# Reading a nanobody interface with DsrE

The target is the bacterial sulfur reduction protein DsrE.

Target sequence: MRVLFVVSSNPFSKDYTTIFNLVKELVKRGEVIIFFTGNGAYYTIRPETEELNKLGARLLYCAHSAHQRGIKETLPFFESSSTYNLSRIMLECQKVLSFN

Starting nanobody, numbered sequentially along the chain: EVQLLESGGGEVQPGGSLRLSCAASGFTFSDYWMSWYRQAPGKQREWVSTINTNGYPIYAESVKGRFTISRDNAKNTLYLQMSSLRAEDTAVYYCAAGDSSQIFFKYDDEESMDYWGQGTLVTVKP

Backbone model:
């Protein structure tokens, strides 16, 4: 089972605990990808996100969203990507969860 | 032509150290996740460590704290510093490369690897 999280809410929203608990369970059942875009790009400089990577989730971000927000260097476990790749990932996943 | 060429294997005493190298050519090294695998006599090949394109390392539990993976993108070279070696570390060690553009790349799954080296033998004496 392949699950995609699309996260556009900022790190100061109340979404992180929900995202973390869902990822913790879903990595036991298959592949989990989290795509950070929009204001979600601010997650790429927050150290607590390393725990999502340690759980086994692949952490991607929209390079354009990060650039527009002045993020010059992300934490090293984030992978740069694009909204084109997001559309391709969506087609390959059985579940898509959106956090705005 | 893609080539991955491992070197640095040899014989060591228990508790010793070795540094393995993997020279890469024929592809854009910086776009690939790089891995070490090993195969002990009579066993299946197993994942040892992976390093992503940004230099973030991931280790199998059996080697965590003893092995250090690193890469030099300017030299197209992957390294594995092995220390506190044990008899159970005796194996042929393989360099492998997986394209980071794969949507469902799994860093510890040999099916995700596109290219493989021929291997280098590490022997830890009993």
């Amino acid at each position: 089972m392949r699950v995609l999280f699309v996260v556009s809410s900022n790190p100061f929203s109340k979404d992180y605990t929900t995202i973390f608990n869902l990822v913790k369970e879903l990595v036991k059942r298959g592949e989990v990808i989290i795509f950070f875009t929009g204001n979600g790009a601010y997650y790429t400089i927050r150290p607590e996100t390393e725990e999502l990577n340690k759980l086994g989730a692949r952490l991607l971000y929209c390079a354009h969203s990060a650039h527009q927000r002045g993020i010059k260097e992300t934490l090293p476990f984030f992978e740069s990507s694009s909204t084109y790749n997001l559309s391709r990932i969506m087609l390959e996943c059985q579940k898509v969860l959106s956090f705005n | 032509e893609v080539q991955l060429l491992e070197s640095g294997g040899g014989e060591v005493q228990p508790g010793g150290s070795l540094r393995l190298s993997c020279a890469a050519s024929g592809f854009t090294f910086s776009d690939y996740w790089m891995s070490w695998y090993r195969q002990a006599p009579g066993k299946q090949r197993e994942w040892v460590s992976t390093i992503n394109t940004n230099g973030y390392p991931i280790y199998a539990e059996s080697v965590k704290g003893r092995f250090t993976i690193s890469r030099d993108n300017a030299k197209n070279t992957l390294y594995l510093q092995m220390s506190s070696l044990r008899a159970e570390d005796t194996a042929v060690y393989y360099c492998a490369a997986g394209d980071s553009s794969q949507i469902f790349f799994k860093y510890d799954d040999e099916e995700s690897m596109d290219y493989w080296g021929q291997g280098t033998l590490v022997t830890v004496k009993p």

All the structures and outcomes described here are computed predictions, and none is an experimental measurement.

## CDR3 near target R58 and E31

With the starting nanobody as the baseline, how does the CDR3 substitution S100Y change binding?

Result: It erodes predicted binding, so serine stays. Binder S100 hydrogen-bonds through its backbone to target R58, whereas the tyrosine design cannot be placed reliably on the target. Tyrosine offers the same backbone atoms, so the likely difficulty is fitting a large ring where the two chains run close together.

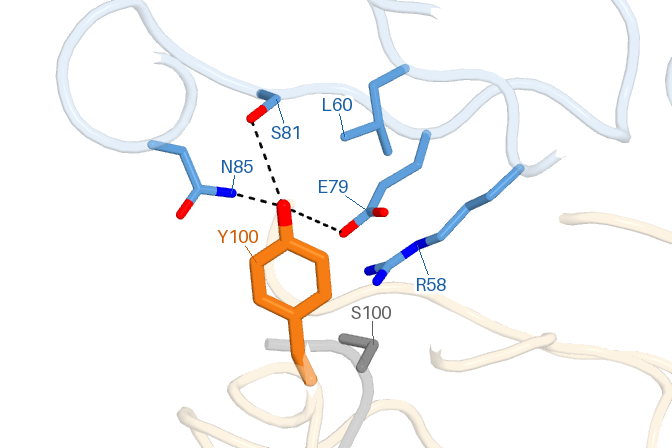
S100Y, with the old side chain in gray, the new one in orange and target R58, L60, E79, S81 and N85 in blue. Here and below, any dashes link polar atoms that lie close in one sampled model; the text counts only contacts that most of the models share.

Is the design with Q102N, two residues along, a stronger or a weaker binder than the baseline?

Result: A stronger one in the prediction, and it becomes the baseline. Both residues make a backbone hydrogen bond to target R58, so the contacts do not explain the gain. Asparagine carries the same amide on a shorter side chain, which may suit the shape of the loop.

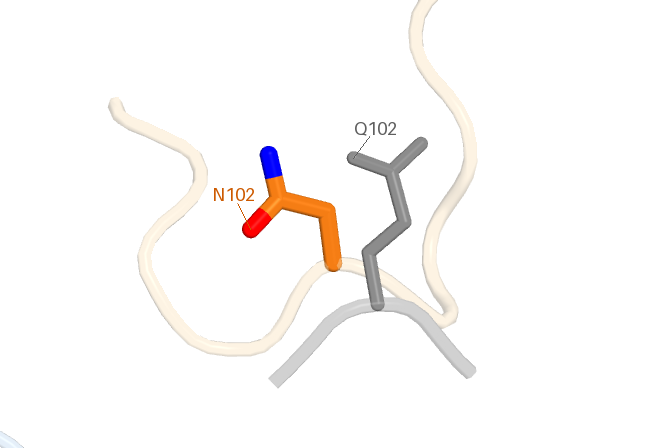
Q102N, with no target residue near enough to be drawn.

Does N102V, at the same position, favor binding or disfavor it?

Result: It is predicted to disfavor it, and N102 is kept. Valine preserves the backbone bond to target R58, although binder K106 stops resting against target E31. A nonpolar side chain that branches next to the backbone may shape this loop less well than asparagine does.

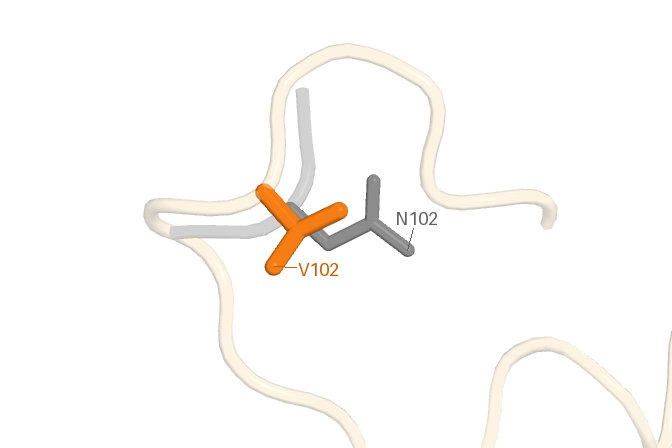
N102V, with no target residue in drawing range.

What does K106R, further along CDR3, do to binding?

Result: It leaves predicted binding about as it is, and the baseline keeps lysine. Binder K106 lies against target E31, while arginine instead hydrogen-bonds to the backbone of target G30. Both side chains are long and positive, and the exchange of contacts appears roughly even.

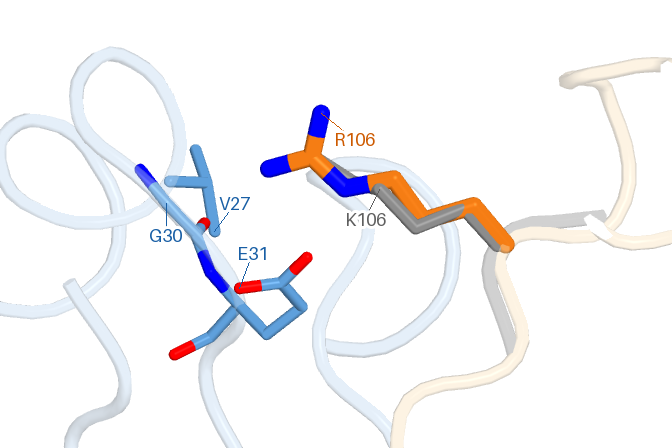
K106R beside target V27, G30 and E31.

## Position 56 of CDR2 and the middle of CDR3

Which better describes the Y56R design, a stronger binder than the baseline or a weaker one?

Result: A far weaker one, as modelled, so tyrosine stays. Binder Y56 hydrogen-bonds to target E50 and nestles against E50, P76 and F77. With arginine, no dependable binding arrangement emerges. A positive charge might complement the glutamate, but it probably cannot replace a flat ring lying against proline and phenylalanine.

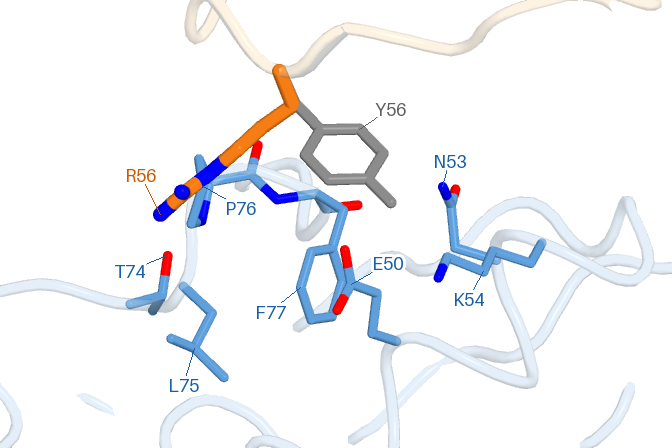
Y56R laid onto the earlier design's pose, near target E50, N53, K54, P76 and F77.

Does I103F, in CDR3, work for binding or against it?

Result: For it, by prediction, and this design is the new baseline. Binder I103 makes a backbone hydrogen bond to target R58 and touches target L60 and I89. Phenylalanine keeps all of this and also reaches target N85, suggesting that the broader ring covers this partly hydrophobic surface more fully.

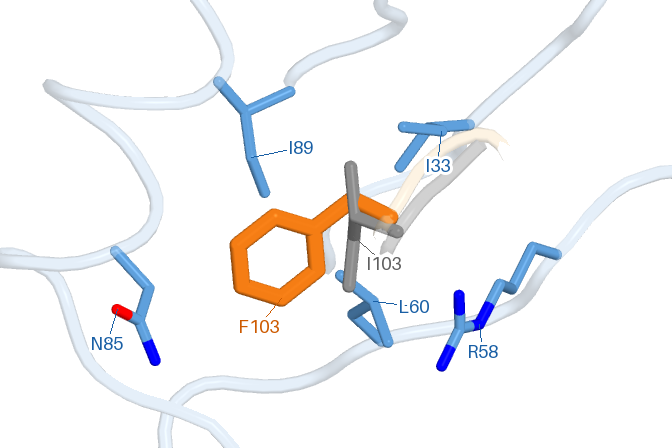
I103F among target I33, R58, L60, N85 and I89.

How does the neighboring substitution F104Q affect binding?

Result: It sharply erodes predicted binding and is not kept. Binder F104 sits among target R2, E31, I33, E92 and C93, and the glutamine design has no trustworthy placement. Several of those target residues are charged, but their side chains also contain nonpolar carbon. Together with I33 and C93, they plausibly form a better seat for a ring than for a polar amide.

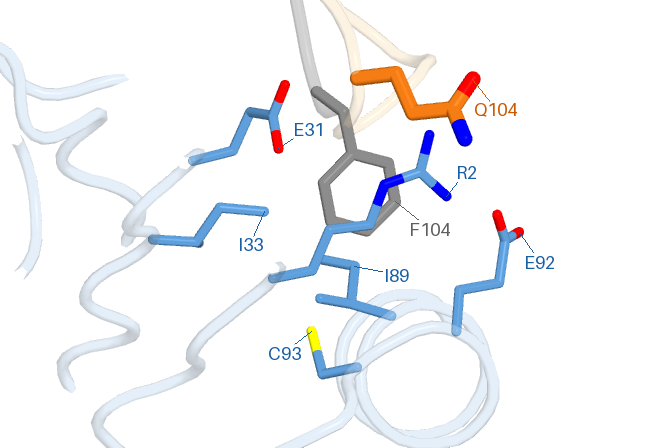
F104Q laid onto the earlier design's pose, among target R2, E31, I33, I89, E92 and C93.

Do Y56R and F104L together make a stronger binder or a weaker one?

Result: A much weaker one is predicted, and neither substitution is kept. The design gives up the ring against target E50, P76 and F77 along with the ring beside target I33 and C93, and its position on the target is uncertain. Y56R alone already carries a large penalty, so the effect of leucine cannot be separated out.

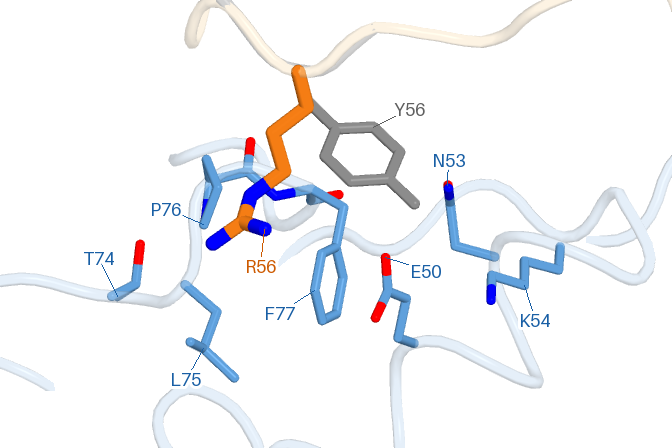
Y56R in the double variant, laid onto the earlier design's pose near target E50, N53, K54, P76 and F77.

Does F104I favor binding or disfavor it?

Result: It strongly disfavors predicted binding, so F104 remains. Phenylalanine fits among target R2, E31, I33, E92 and C93, but the isoleucine design yields no reliable complex. Since isoleucine is also hydrophobic, this site seems to depend on the reach and flat shape of the ring as well.

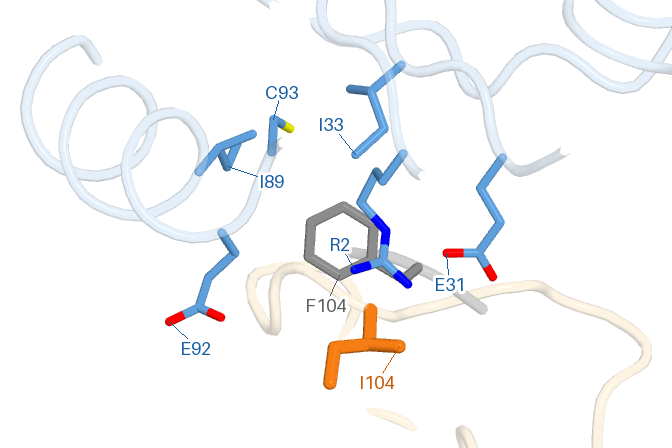
F104I with target R2, E31, I33, I89, E92 and C93.

## The flanks of CDR3 and the neighboring loops

What happens to binding with G98I, at the base of CDR3?

Result: Predicted binding improves, and I98 joins the baseline. Neither glycine nor isoleucine holds a steady contact with the target, so the effect is probably indirect, perhaps through a less flexible loop. Binder F104 gains contacts with target V3 and I89, and binder F105 settles against target R58. Meanwhile, binder N102 loses its backbone bond to target R58, and binder K106 leaves target E31.

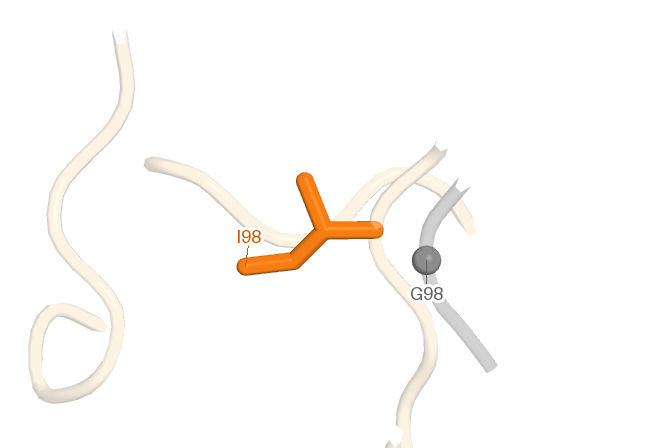
G98I, with no target residue close enough to appear.

Is a design combining W33Y in CDR1 with I58L in CDR2 a stronger or a weaker binder?

Result: A stronger one, as computed, and both substitutions are carried forward. Like tryptophan, binder Y33 lies against target E79 and hydrogen-bonds to it. Binder I58 only grazes target N53, whereas leucine rests on target K54. That added packing is a possible explanation, but the substitutions arrive together and neither can take the credit alone.

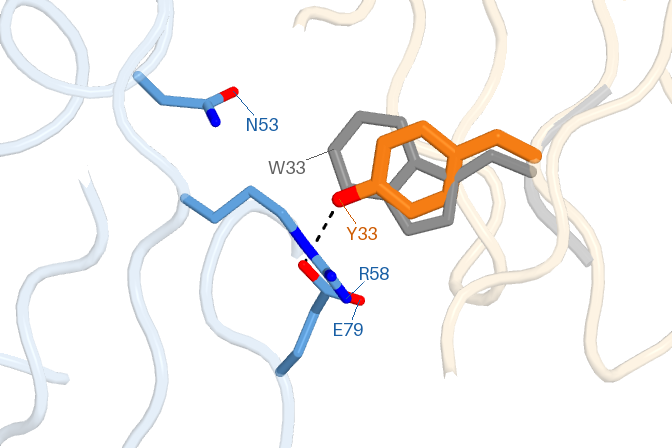
W33Y near target N53, R58 and E79.

Do F105Y and Y107Q, both in CDR3, help binding or hinder it?

Result: They are predicted to hinder it greatly, and the baseline stands. Binder F105 leans on target R58, while binder Y107 covers target K54 and G56 and hydrogen-bonds to the K54 backbone. The new design has no convincing placement. The added hydroxyl at 105, the missing ring at 107 or both could be responsible.

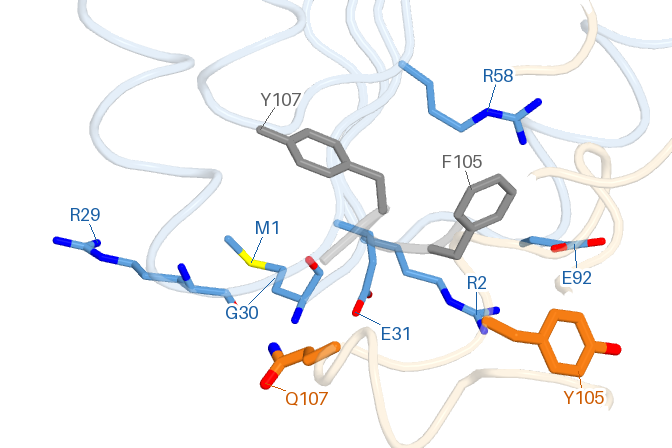
F105Y and Y107Q laid onto the earlier design's pose, with target residues including R2, G30, E31, R58 and E92.

## The surface around target E50 and K54

How does Y56R change binding on the present baseline?

Result: It severely erodes predicted binding here too, and Y56 stays. This time arginine can be placed: it touches target E50, P76 and F77 as tyrosine does, and replaces the hydrogen bond to E50 with a salt bridge. However, it also brings its positive charge close to target K54, and binder L58 loses contact with that lysine. Repulsion and the loss of the ring may outweigh the salt bridge.

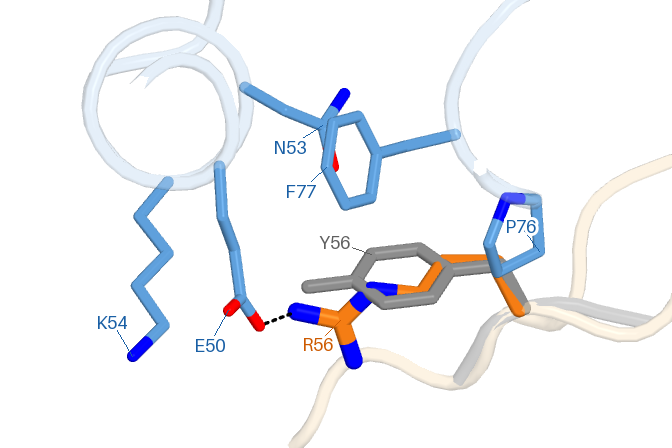
Y56R facing target E50, N53, K54, P76 and F77.

Does L58R, in the binder's CDR2, give a stronger binder or a weaker one?

Result: A far weaker one in the prediction, so leucine is retained. Arginine still rests on target K54 and adds hydrogen bonds to the backbone of target N53 and K54. Yet binder Y107 loses its own bond to the K54 backbone and its contact with target G56. The long arginine may be competing with Y107 for the same patch.

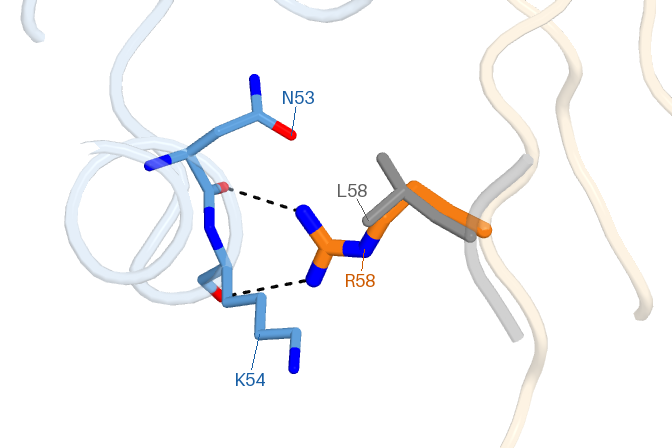
Binder substitution L58R beside target N53 and K54.

Is Y56M favorable or unfavorable for binding?

Result: Highly unfavorable, as modelled, and the baseline is unchanged. Methionine lies against target E50, P76 and F77 just as tyrosine does, but the hydrogen bond to E50 is gone. Since methionine is neutral, charge repulsion cannot be the whole story at this position. The site appears to prefer a rigid ring tipped with a hydroxyl.

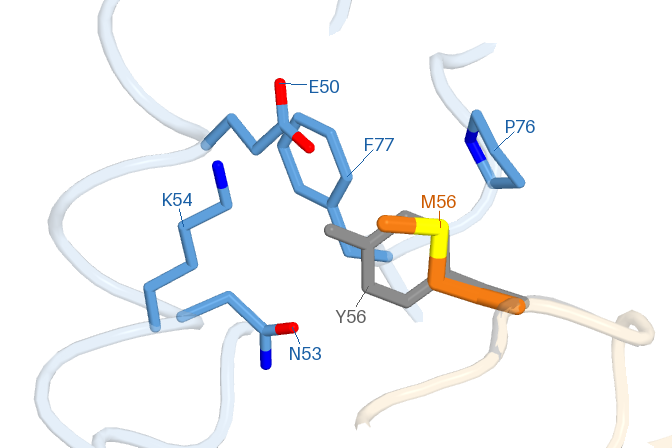
Y56M facing target E50, N53, K54, P76 and F77.

What do L58G in CDR2 and K106L in CDR3 together do to binding?

Result: They greatly reduce predicted binding, and neither is kept. Glycine has no side chain to replace leucine against target K54. Binder K106, which in this baseline touches target G30 and hydrogen-bonds to the backbone of V27 and G30, gives way to a leucine that simply rests on target E31. Binder Y107 also loses its bond to target K54 and its contact with G56. The penalty cannot be assigned to either substitution alone.

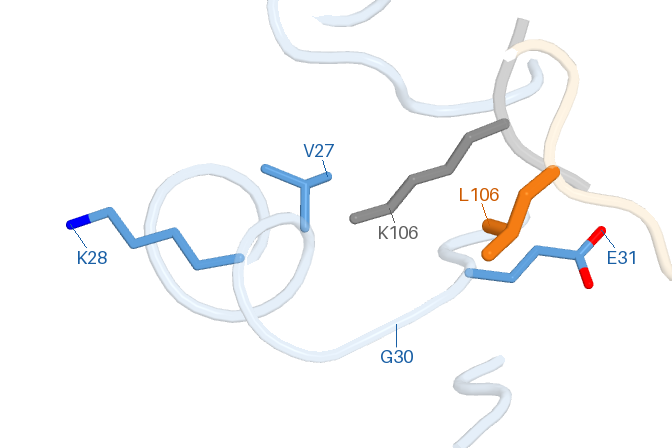
K106L near target V27, K28, G30 and E31.

## CDR1 and the aromatic residues of CDR3

Which describes the Y33N design in CDR1, a stronger binder or a weaker one?

Result: A much weaker one is expected, so Y33 stays. Tyrosine both touches target E79 and hydrogen-bonds to it, while asparagine makes no lasting target contact, probably because it is too short. CDR3 contacts shift as well: among other changes, binder F103 trades target R88 for L60, and binder F104 loses target V3.

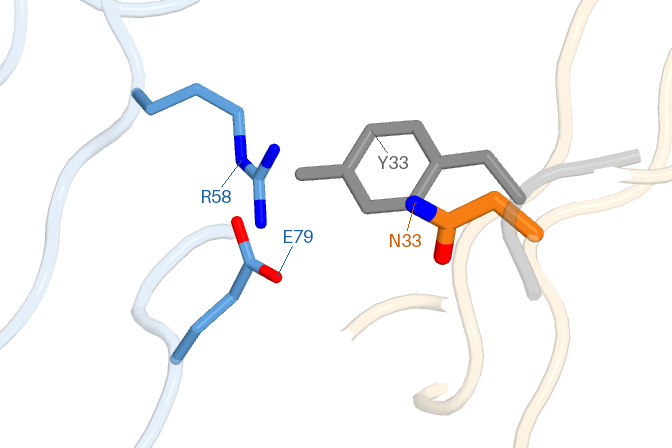
Y33N with target R58 and E79.

Does Y107P, in CDR3, favor binding or disfavor it?

Result: It disfavors predicted binding, and tyrosine is kept. Binder Y107 hydrogen-bonds to the backbone of target K54 and lies across K54 and G56, whereas proline keeps no steady contact. Its compact ring probably cannot span the gap, and it may also constrain the loop's backbone.

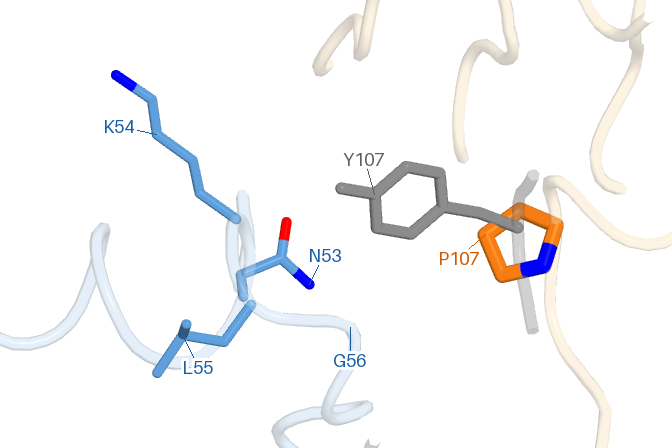
Y107P beside target N53, K54, L55 and G56.

How does F104K, in the middle of CDR3, alter binding?

Result: Predicted binding falls steeply, and F104 stays. Phenylalanine is surrounded by target R2, V3, E31, I33, I89, E92 and C93, while lysine merely brushes R2, E31 and E92. Binder F103 also loses its backbone bond to target R58 and its contact with R88. The nearby glutamates apparently cannot compensate for the lost nonpolar packing.

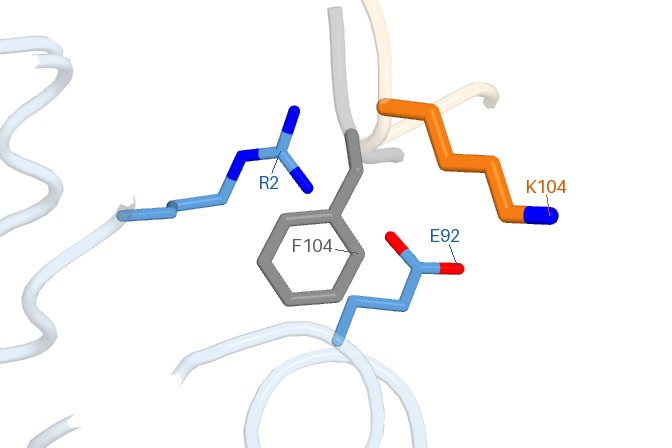
F104K, with the old binder laid onto the new pose, near target R2 and E92.

## The whole interface

The best design carries W33Y, I58L, G98I, Q102N and I103F. It is predicted to bind far better than the starting nanobody, and its interface is modelled with confidence.

Final sequence: EVQLLESGGGEVQPGGSLRLSCAASGFTFSDYYMSWYRQAPGKQREWVSTINTNGYPLYAESVKGRFTISRDNAKNTLYLQMSSLRAEDTAVYYCAAIDSSNFFFKYDDEESMDYWGQGTLVTVKP

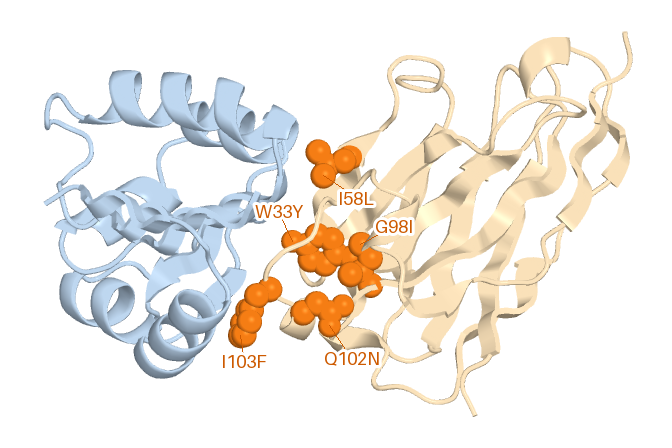
The final complex, with the target in pale blue, the binder in pale orange and the side chains that differ from the start as orange spheres.

The predictions favor a binder that meets DsrE with aromatic side chains from all three loops. In CDR3, they favor phenylalanine at 104, seated around target I33, I89 and C93, and another at 103, reaching target N85, R88 and I89. Tyrosine is preferred where a ring can both pack and hydrogen-bond: binder Y33 at target E79, binder Y56 at target E50, P76 and F77, and binder Y107 at target K54 and G56.

Around these rings, the favored binder has a small serine at 100 whose backbone bonds to target R58, leucine at 58 against target K54, and lysine or arginine at 106 near target G30. Isoleucine at 98 and asparagine at 102 seem to help indirectly, perhaps by shaping CDR3. Binder N52 and N54 hydrogen-bond to the target backbone around P76, and binder F105 rests on target R58, though no design isolates their contributions.

The predictions argue against a bulky ring at binder position 100, valine at 102, and nonaromatic replacements at 33, 56, 104 or 107. They also disfavor arginine at 56 or 58 and lysine at 104, even where a salt bridge or extra hydrogen bonds are on offer.